The target is a bacterial response regulatory domain-containing protein: MNIWIVEDDAGYRRNLRMSLELEDGIAVGRVFPSCVEFFEALGEETPPDVVLMDLGLPGMNGIEAIRKLSSETPELKVMVLTVFKEKRNVREAMNAGAAGYLLKESDGPEIIKALQEVFAGVSD

The starting nanobody, numbered sequentially along its chain: QVQLVESGGGLVQAGGSLRLSCTASGRTSDLIVMAWFRQAPGKERDRVSAISEDGSSTWYHDSVKGRFTISRDNAKNTVYLQMNSLKPEDTAVYYCAAIDISSGIYVVNYDYWGQGTQVTVSS

A model of the two together, with the target as the first chain:
């Protein structure tokens, strides 16, 4: 499973990458501080299997980014990883086409399990 | 709890049409995205189409674009899949699925699934 990360906090991004790289079968191919750089790379490179996307990014609205991906790159699965705990944000992200929604307070094992479920498309 | 019940499947000749329905019952106020999946024998379950809560956004698998149309009637808690120009390759069990946000903010994939309805397209 190849993962890209879109997250502007360098410290969190580094710790997240380290946690994910402990899991056999997960590779973090690219990391981006913004949606702009992410979309530029997506237009030039083979897409990842899953993108971990924060909603609190500077510039482009994360919900608009998810909606754009759903229409233009429907095979790419978007997992939201964010500090926003309000049901409104979950509703908007999922309605835009996100495959999952997690909080940044989740530990590495929880994030890995969710990634495996999103990648497999497993219900239940 | 929520129950999803599909109907409208059957046998049809290639080039024909079917309309699938999926009705949600129970506590439905926090069901948001609804989708149709299909599974052919020996294949994995694939998403065919999805529709947002208010119907303003839709998604279609490339293999069905232009032939299938998803819609919903929230007053009836029902989602539809209009399937036109059917091909033998569309033969599968079709499942309705829904995303539920009532129990929290941790969401991975679809929470509720119907039992499925068989669609068979003969040549």

All structures and outcomes here are computed rather than measured, with each effect drawn from a comparison of predicted interfaces.

## Round 1: Tyr106Phe

Tyr106, in the binder's CDR3 loop, rests against target Leu102, and Tyr106Phe removes its hydroxyl. The variant ranks worse than the starting design, which remains the incumbent, or best design so far. It has no reliable modelled placement, so the hydroxyl's role is unclear.

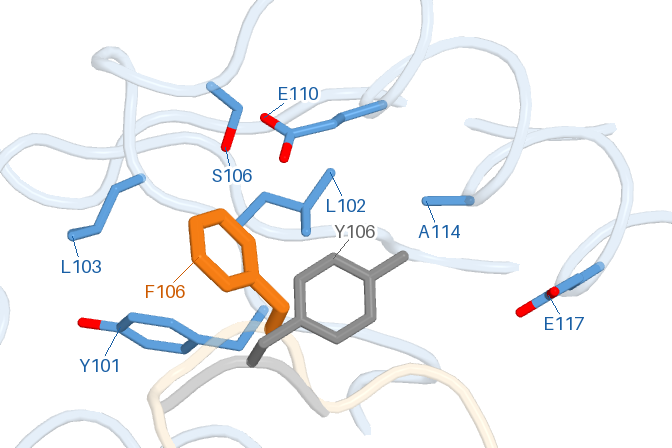
Tyr106Phe near target Leu102 and Leu103, with the old side chain gray, the new one orange and target residues blue. These views use one predicted model apiece and draw its polar contacts as dashes; only those that persist from model to model count as bonds in the text.

## Round 2: Ser102Pro

Ser102Pro replaces a CDR3 serine that only grazes target Lys87. Predicted affinity falls. The new contacts are uncertain, but proline restricts the backbone and may distort the loop.

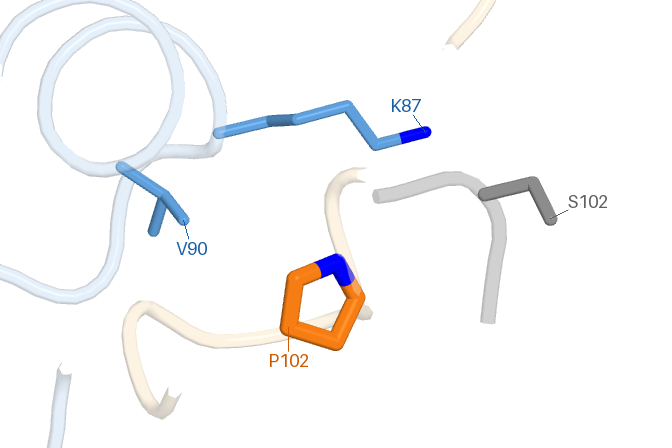
Ser102Pro, overlaid on the earlier pose, near target Lys87 and Val90.

## Round 3: Ser57Thr

In CDR2, Ser57Thr adds a methyl group to a residue in marginal contact with target Asn95. Predicted binding is essentially unchanged, and the incumbent stays. The threonine makes no lasting contact, which probably explains the neutral result.

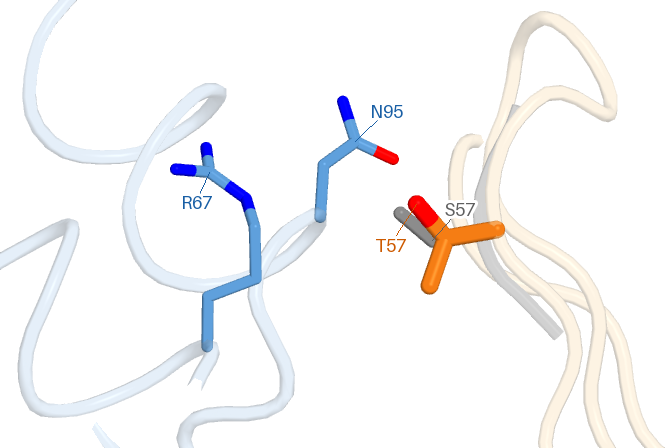
Ser57Thr near target Arg67 and Asn95.

## Round 4: Ser29Gly and Ile32Leu

Both mutations lie in CDR1, where Ser29 brushes target Arg91 and Ile32 lies against target Arg91 and Met94. The pair ranks far worse. No dependable pose emerges; glycine's flexibility, leucine's different branching or both could be responsible.

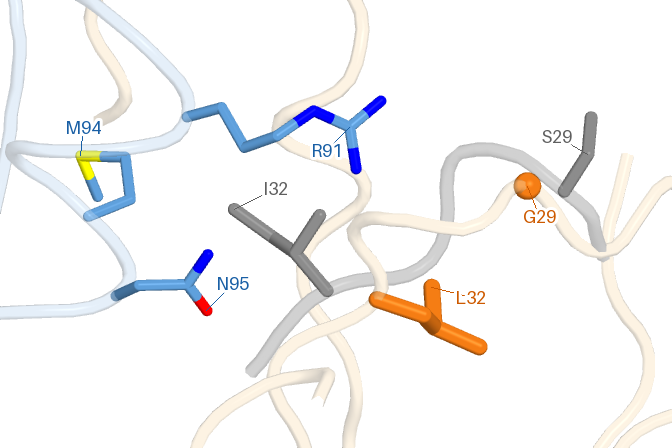
Ser29Gly and Ile32Leu, overlaid on the earlier pose, near target Arg91 and Met94.

## Round 5: Ile99Leu and Asn109Val

These CDR3 mutations alter light contacts: Ile99 with target Met94, and Asn109 with target Ala99, Glu117, Gly121 and Val122. Predicted affinity falls sharply. The variant cannot be placed with confidence, and such faint original contacts do not explain so large a loss.

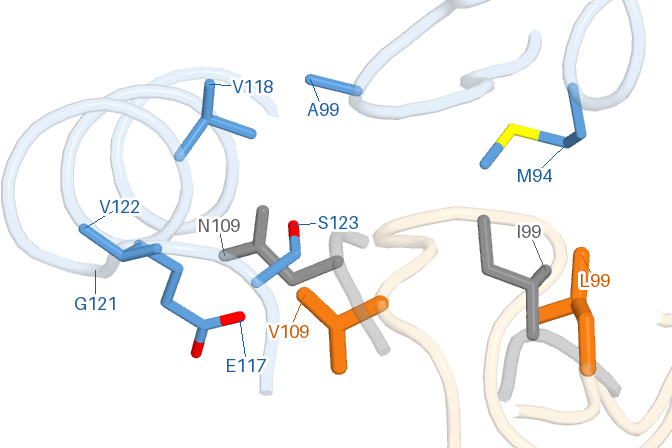
Ile99Leu and Asn109Val near target Met94, Ala99, Glu117 and Val122.

## Round 6: Ile105Val and Tyr106Asn

Ile105Val shortens a CDR3 side chain nestled against target Lys85, Val90 and Leu103, while Tyr106Asn replaces the ring on target Leu102 with a small amide. Predicted binding is improved, and both mutations enter the incumbent.

Val105 keeps the same partners. Asn106 still touches Leu102 and adds a hydrogen bond to the target's Leu103 backbone. Elsewhere, target Arg91 gains a backbone hydrogen bond with binder Ser29 and packing from Glu53, but loses Ile101. Target Asn95 trades a hydrogen bond with binder Glu53 for one with Ser52. The bond from Asn106 plausibly helps, though neither mutation can be credited alone.

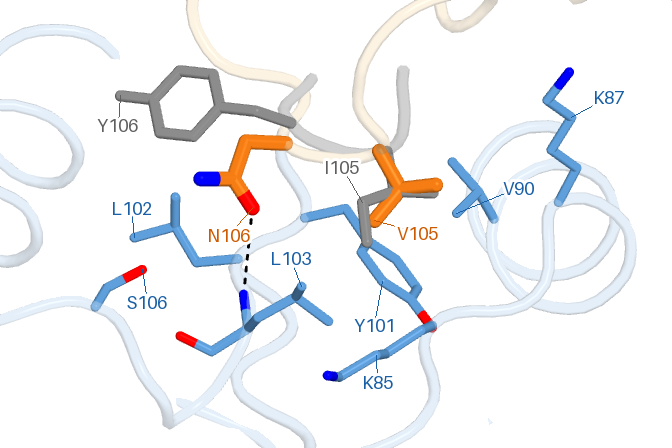
Ile105Val and Tyr106Asn near target Lys85, Val90, Leu102 and Leu103.

## Round 7: Glu53Asn

Glu53 in CDR2 leans on target Arg91, forms a salt bridge with it, and makes a backbone hydrogen bond with target Asn95. Glu53Asn shortens the side chain and removes its charge. The variant ranks better and becomes the incumbent.

The pose shifts, leaving Asn53 only skimming target Lys87 and Arg91. Binder Ile32 gains contact with target Val90, and binder Val33 with Arg91 and Asn95. The Ser29 and Ser52 hydrogen bonds disappear, as does the salt bridge from binder Asp30 to Arg91. The benefit seems to come from the new overall fit more than from asparagine's own contacts.

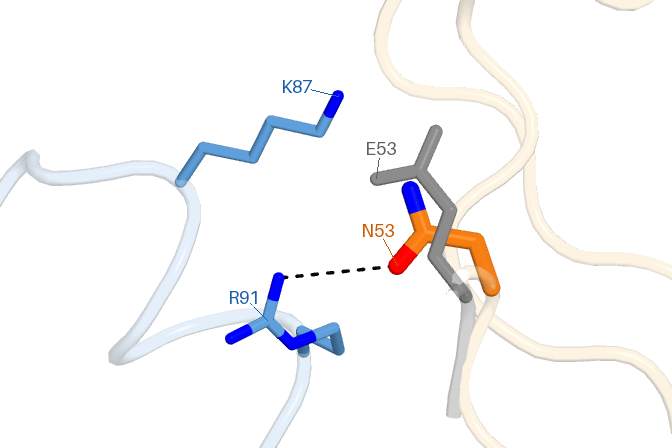
Glu53Asn near target Lys87 and Arg91, with the old binder overlaid on the new pose.

## Round 8: Asn106Tyr and Val108Thr

Asn106Tyr restores the CDR3 tyrosine where asparagine now touches target Leu102 and hydrogen bonds to target Ser106 and the Leu103 backbone. Val108Thr introduces a hydroxyl where valine meets target Ala114 and Glu117. Together they are predicted to be severely damaging. The pose is unresolved, but lost hydrogen bonds and a polar group at a packing site are both plausible costs.

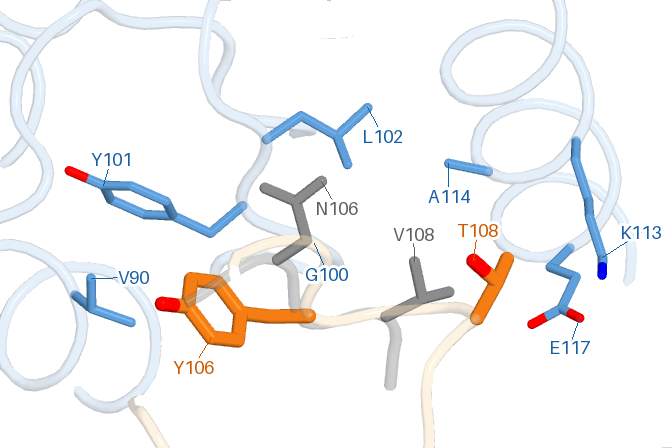
Asn106Tyr and Val108Thr near target Leu102, Ala114 and Glu117.

## Round 9: Asp54Ile

In the incumbent, CDR2 Asp54 forms a salt bridge with target Arg91, and Asp54Ile makes this position hydrophobic. Predicted binding is greatly reduced. Isoleucine still lies against the arginine, but nonpolar contact apparently cannot replace the charge pairing.

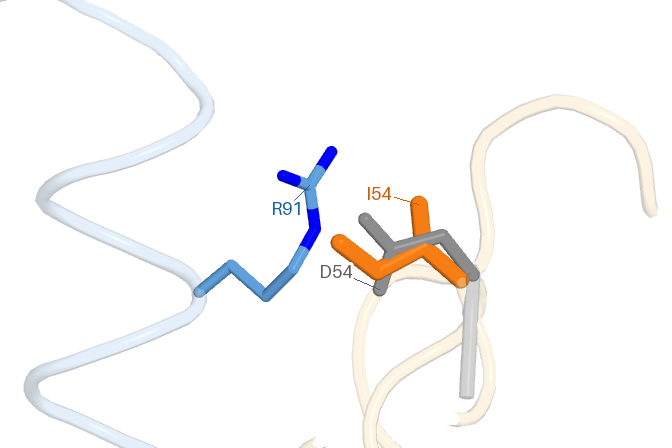
Asp54Ile beside target Arg91.

## Round 10: Val108Phe

Val108Phe enlarges the CDR3 side chain facing Ala114 and Glu117 on a target helix. The design ranks far below the incumbent. Phenylalanine keeps both partners, but neighboring binder Asn109 loses its hydrogen bonds to the backbones of target Ala99 and Glu117. The bulky ring probably pushes the loop out of position.

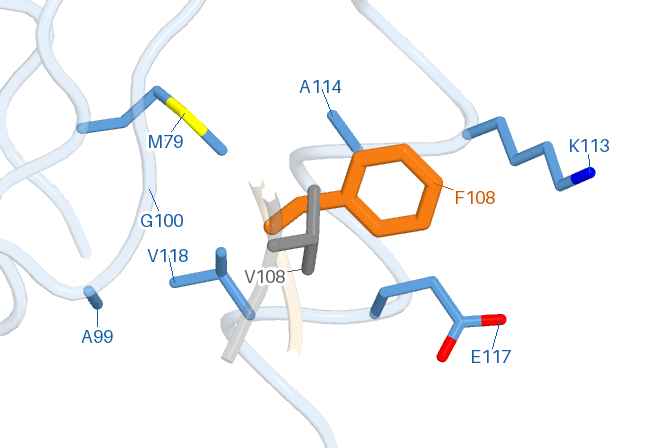
Val108Phe near target Ala99, Ala114 and Glu117.

## Round 11: Ile32Leu

Ile32Leu now appears alone, with the CDR1 isoleucine sitting against target Lys87, Val90 and Arg91. Predicted affinity falls steeply. Leucine retains Val90 and Arg91 but misses Lys87, and binder Ser57 loses its hydrogen bonds with target Glu92 and Asn95. Because these side chains are isomers, the result suggests that shape matters here as well as hydrophobicity.

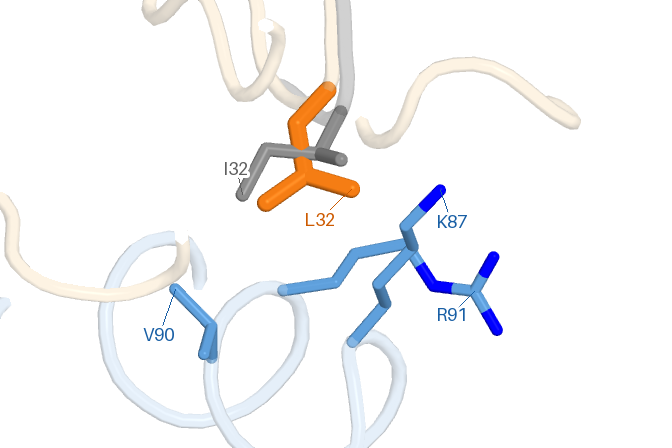
Ile32Leu near target Lys87, Val90 and Arg91.

## Round 12: Asp54Ser

Asp54Ser puts a small, neutral, polar residue in place of the CDR2 aspartate paired with target Arg91. The mutation is predicted to be highly damaging. Serine finds no stable partner on the target. Taken with Asp54Ile, this points to the negative charge as the important feature.

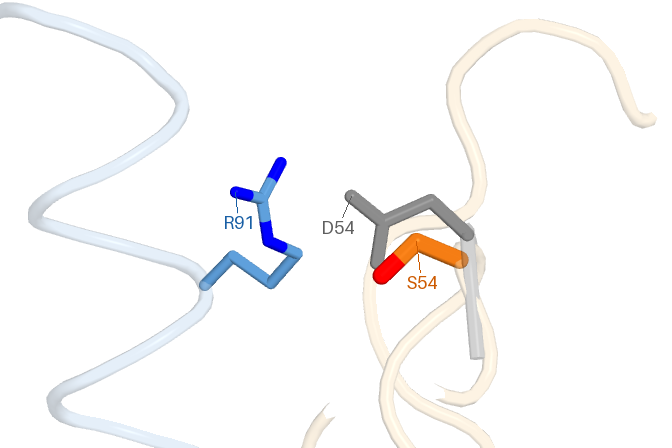
Asp54Ser beside target Arg91.

## Round 13: Asp54Phe and Ile101Arg

Asp54Phe exchanges the same aspartate for an aromatic ring, while Ile101Arg puts a positive charge where CDR3 contacts target Lys87. This combination ranks far worse. Its placement is uncertain. Losing the salt bridge could be enough, so any repulsion between arginine and Lys87 remains conjecture.

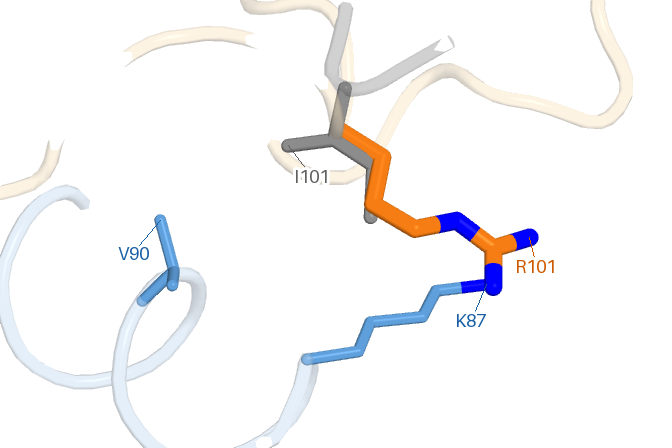
Ile101Arg, overlaid on the earlier pose, near target Lys87 and Val90.

## Round 14: Tyr110Gln and Asp111Gln

Two CDR3 residues become glutamine: Tyr110, which just reaches target Met94, and Asp111, which has no consistent target contact. Predicted affinity rises, and both mutations are carried forward. Neither glutamine engages the target steadily, so the contacts do not explain the gain.

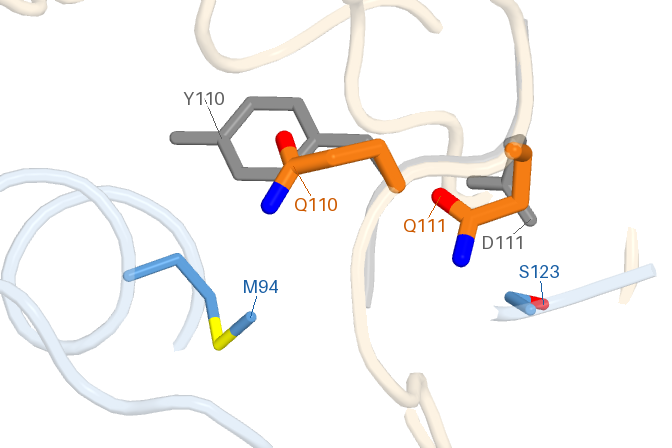
Tyr110Gln and Asp111Gln near target Met94 and Ser123.

## Round 15: Ser52Leu and Ser57His

These mutations enlarge two CDR2 serines. Ser52 rests on target Arg91, while Ser57 hydrogen bonds to target Glu92 and makes a backbone hydrogen bond with Asn95. Predicted binding is sharply reduced. No trustworthy pose results, perhaps because one or both larger side chains crowd the target helix.

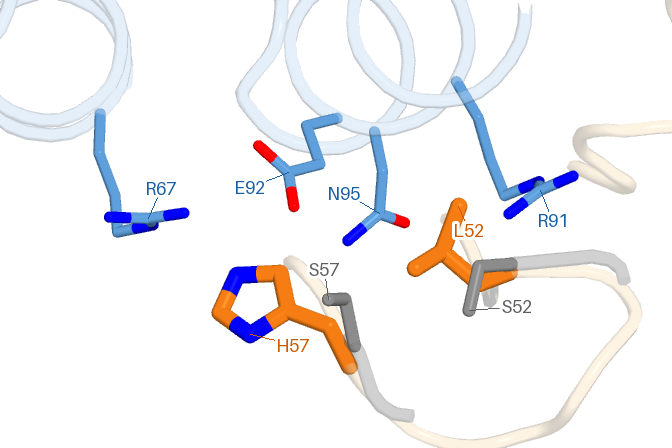
Ser52Leu and Ser57His near target Arg91, Glu92 and Asn95.

## Round 16: Val107Ile and Val108Glu

Val107Ile enlarges a CDR3 residue that touches target Met94 and pairs backbone to backbone with target Tyr101. Val108Glu adds charge where valine meets target Ala114, Glu117 and Val118. The variant ranks far worse. Its contacts cannot be assigned reliably, though repulsion from Glu117 is a reasonable suspect and the extra bulk at position 107 may contribute.

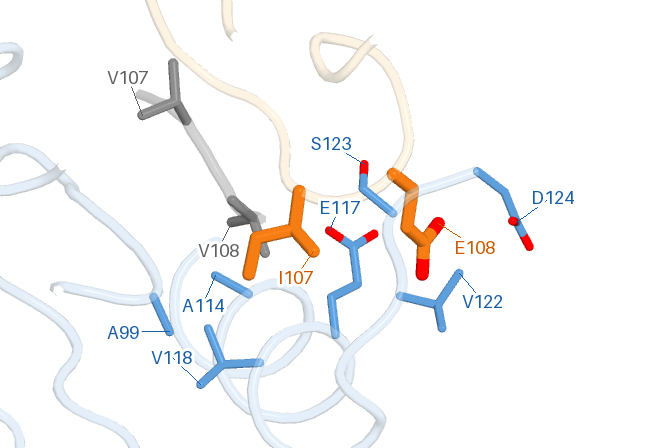
Val107Ile and Val108Glu, overlaid on the earlier pose, near target Ala114, Glu117 and Val118.

## What the target wants

The best design is the incumbent from round 14, which ranks far better than the start and has a confidently predicted interface. It carries Glu53Asn, Ile105Val, Tyr106Asn, Tyr110Gln and Asp111Gln.

Its sequence: QVQLVESGGGLVQAGGSLRLSCTASGRTSDLIVMAWFRQAPGKERDRVSAISNDGSSTWYHDSVKGRFTISRDNAKNTVYLQMNSLKPEDTAVYYCAAIDISSGVNVVNQQYWGQGTQVTVSS

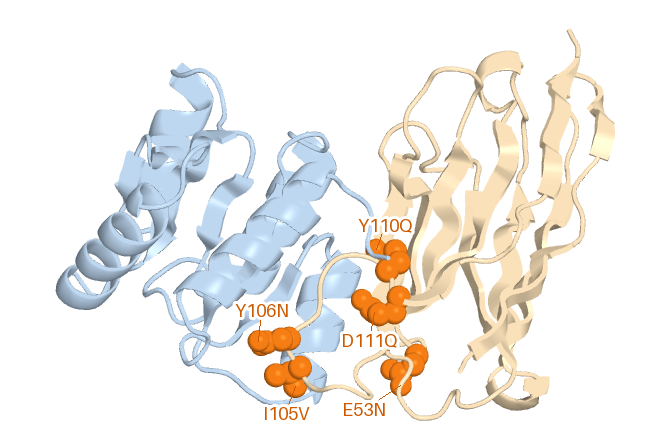
The final complex, with the target pale blue, the binder pale orange and side chains that differ from the start as orange spheres.

The predictions favor a CDR3 that hydrogen bonds to the backbone of the target's strand region, with binder Asn106, Val107 and Asn109 meeting target Leu103, Tyr101 and Ala99, respectively. Compact hydrophobic side chains supply the packing: Val105 against target Val90 and Leu103, Val107 against Met94, and Val108 against Ala114, Glu117 and Val118.

Along the target helix bearing Arg91, they favor an acidic residue at binder position 54 and isoleucine's branching at 32. Small polar residues appear to suit 52 and 57, and asparagine is preferred to glutamate at 53, so not every salt bridge is worth keeping.

The predictions argue against removing the charge at binder position 54, putting leucine at 32 or proline at 102, and adding bulk at 108. Polar or charged residues at 108 and larger ones at 52 and 57 also look unfavorable, although that evidence comes only from paired mutations.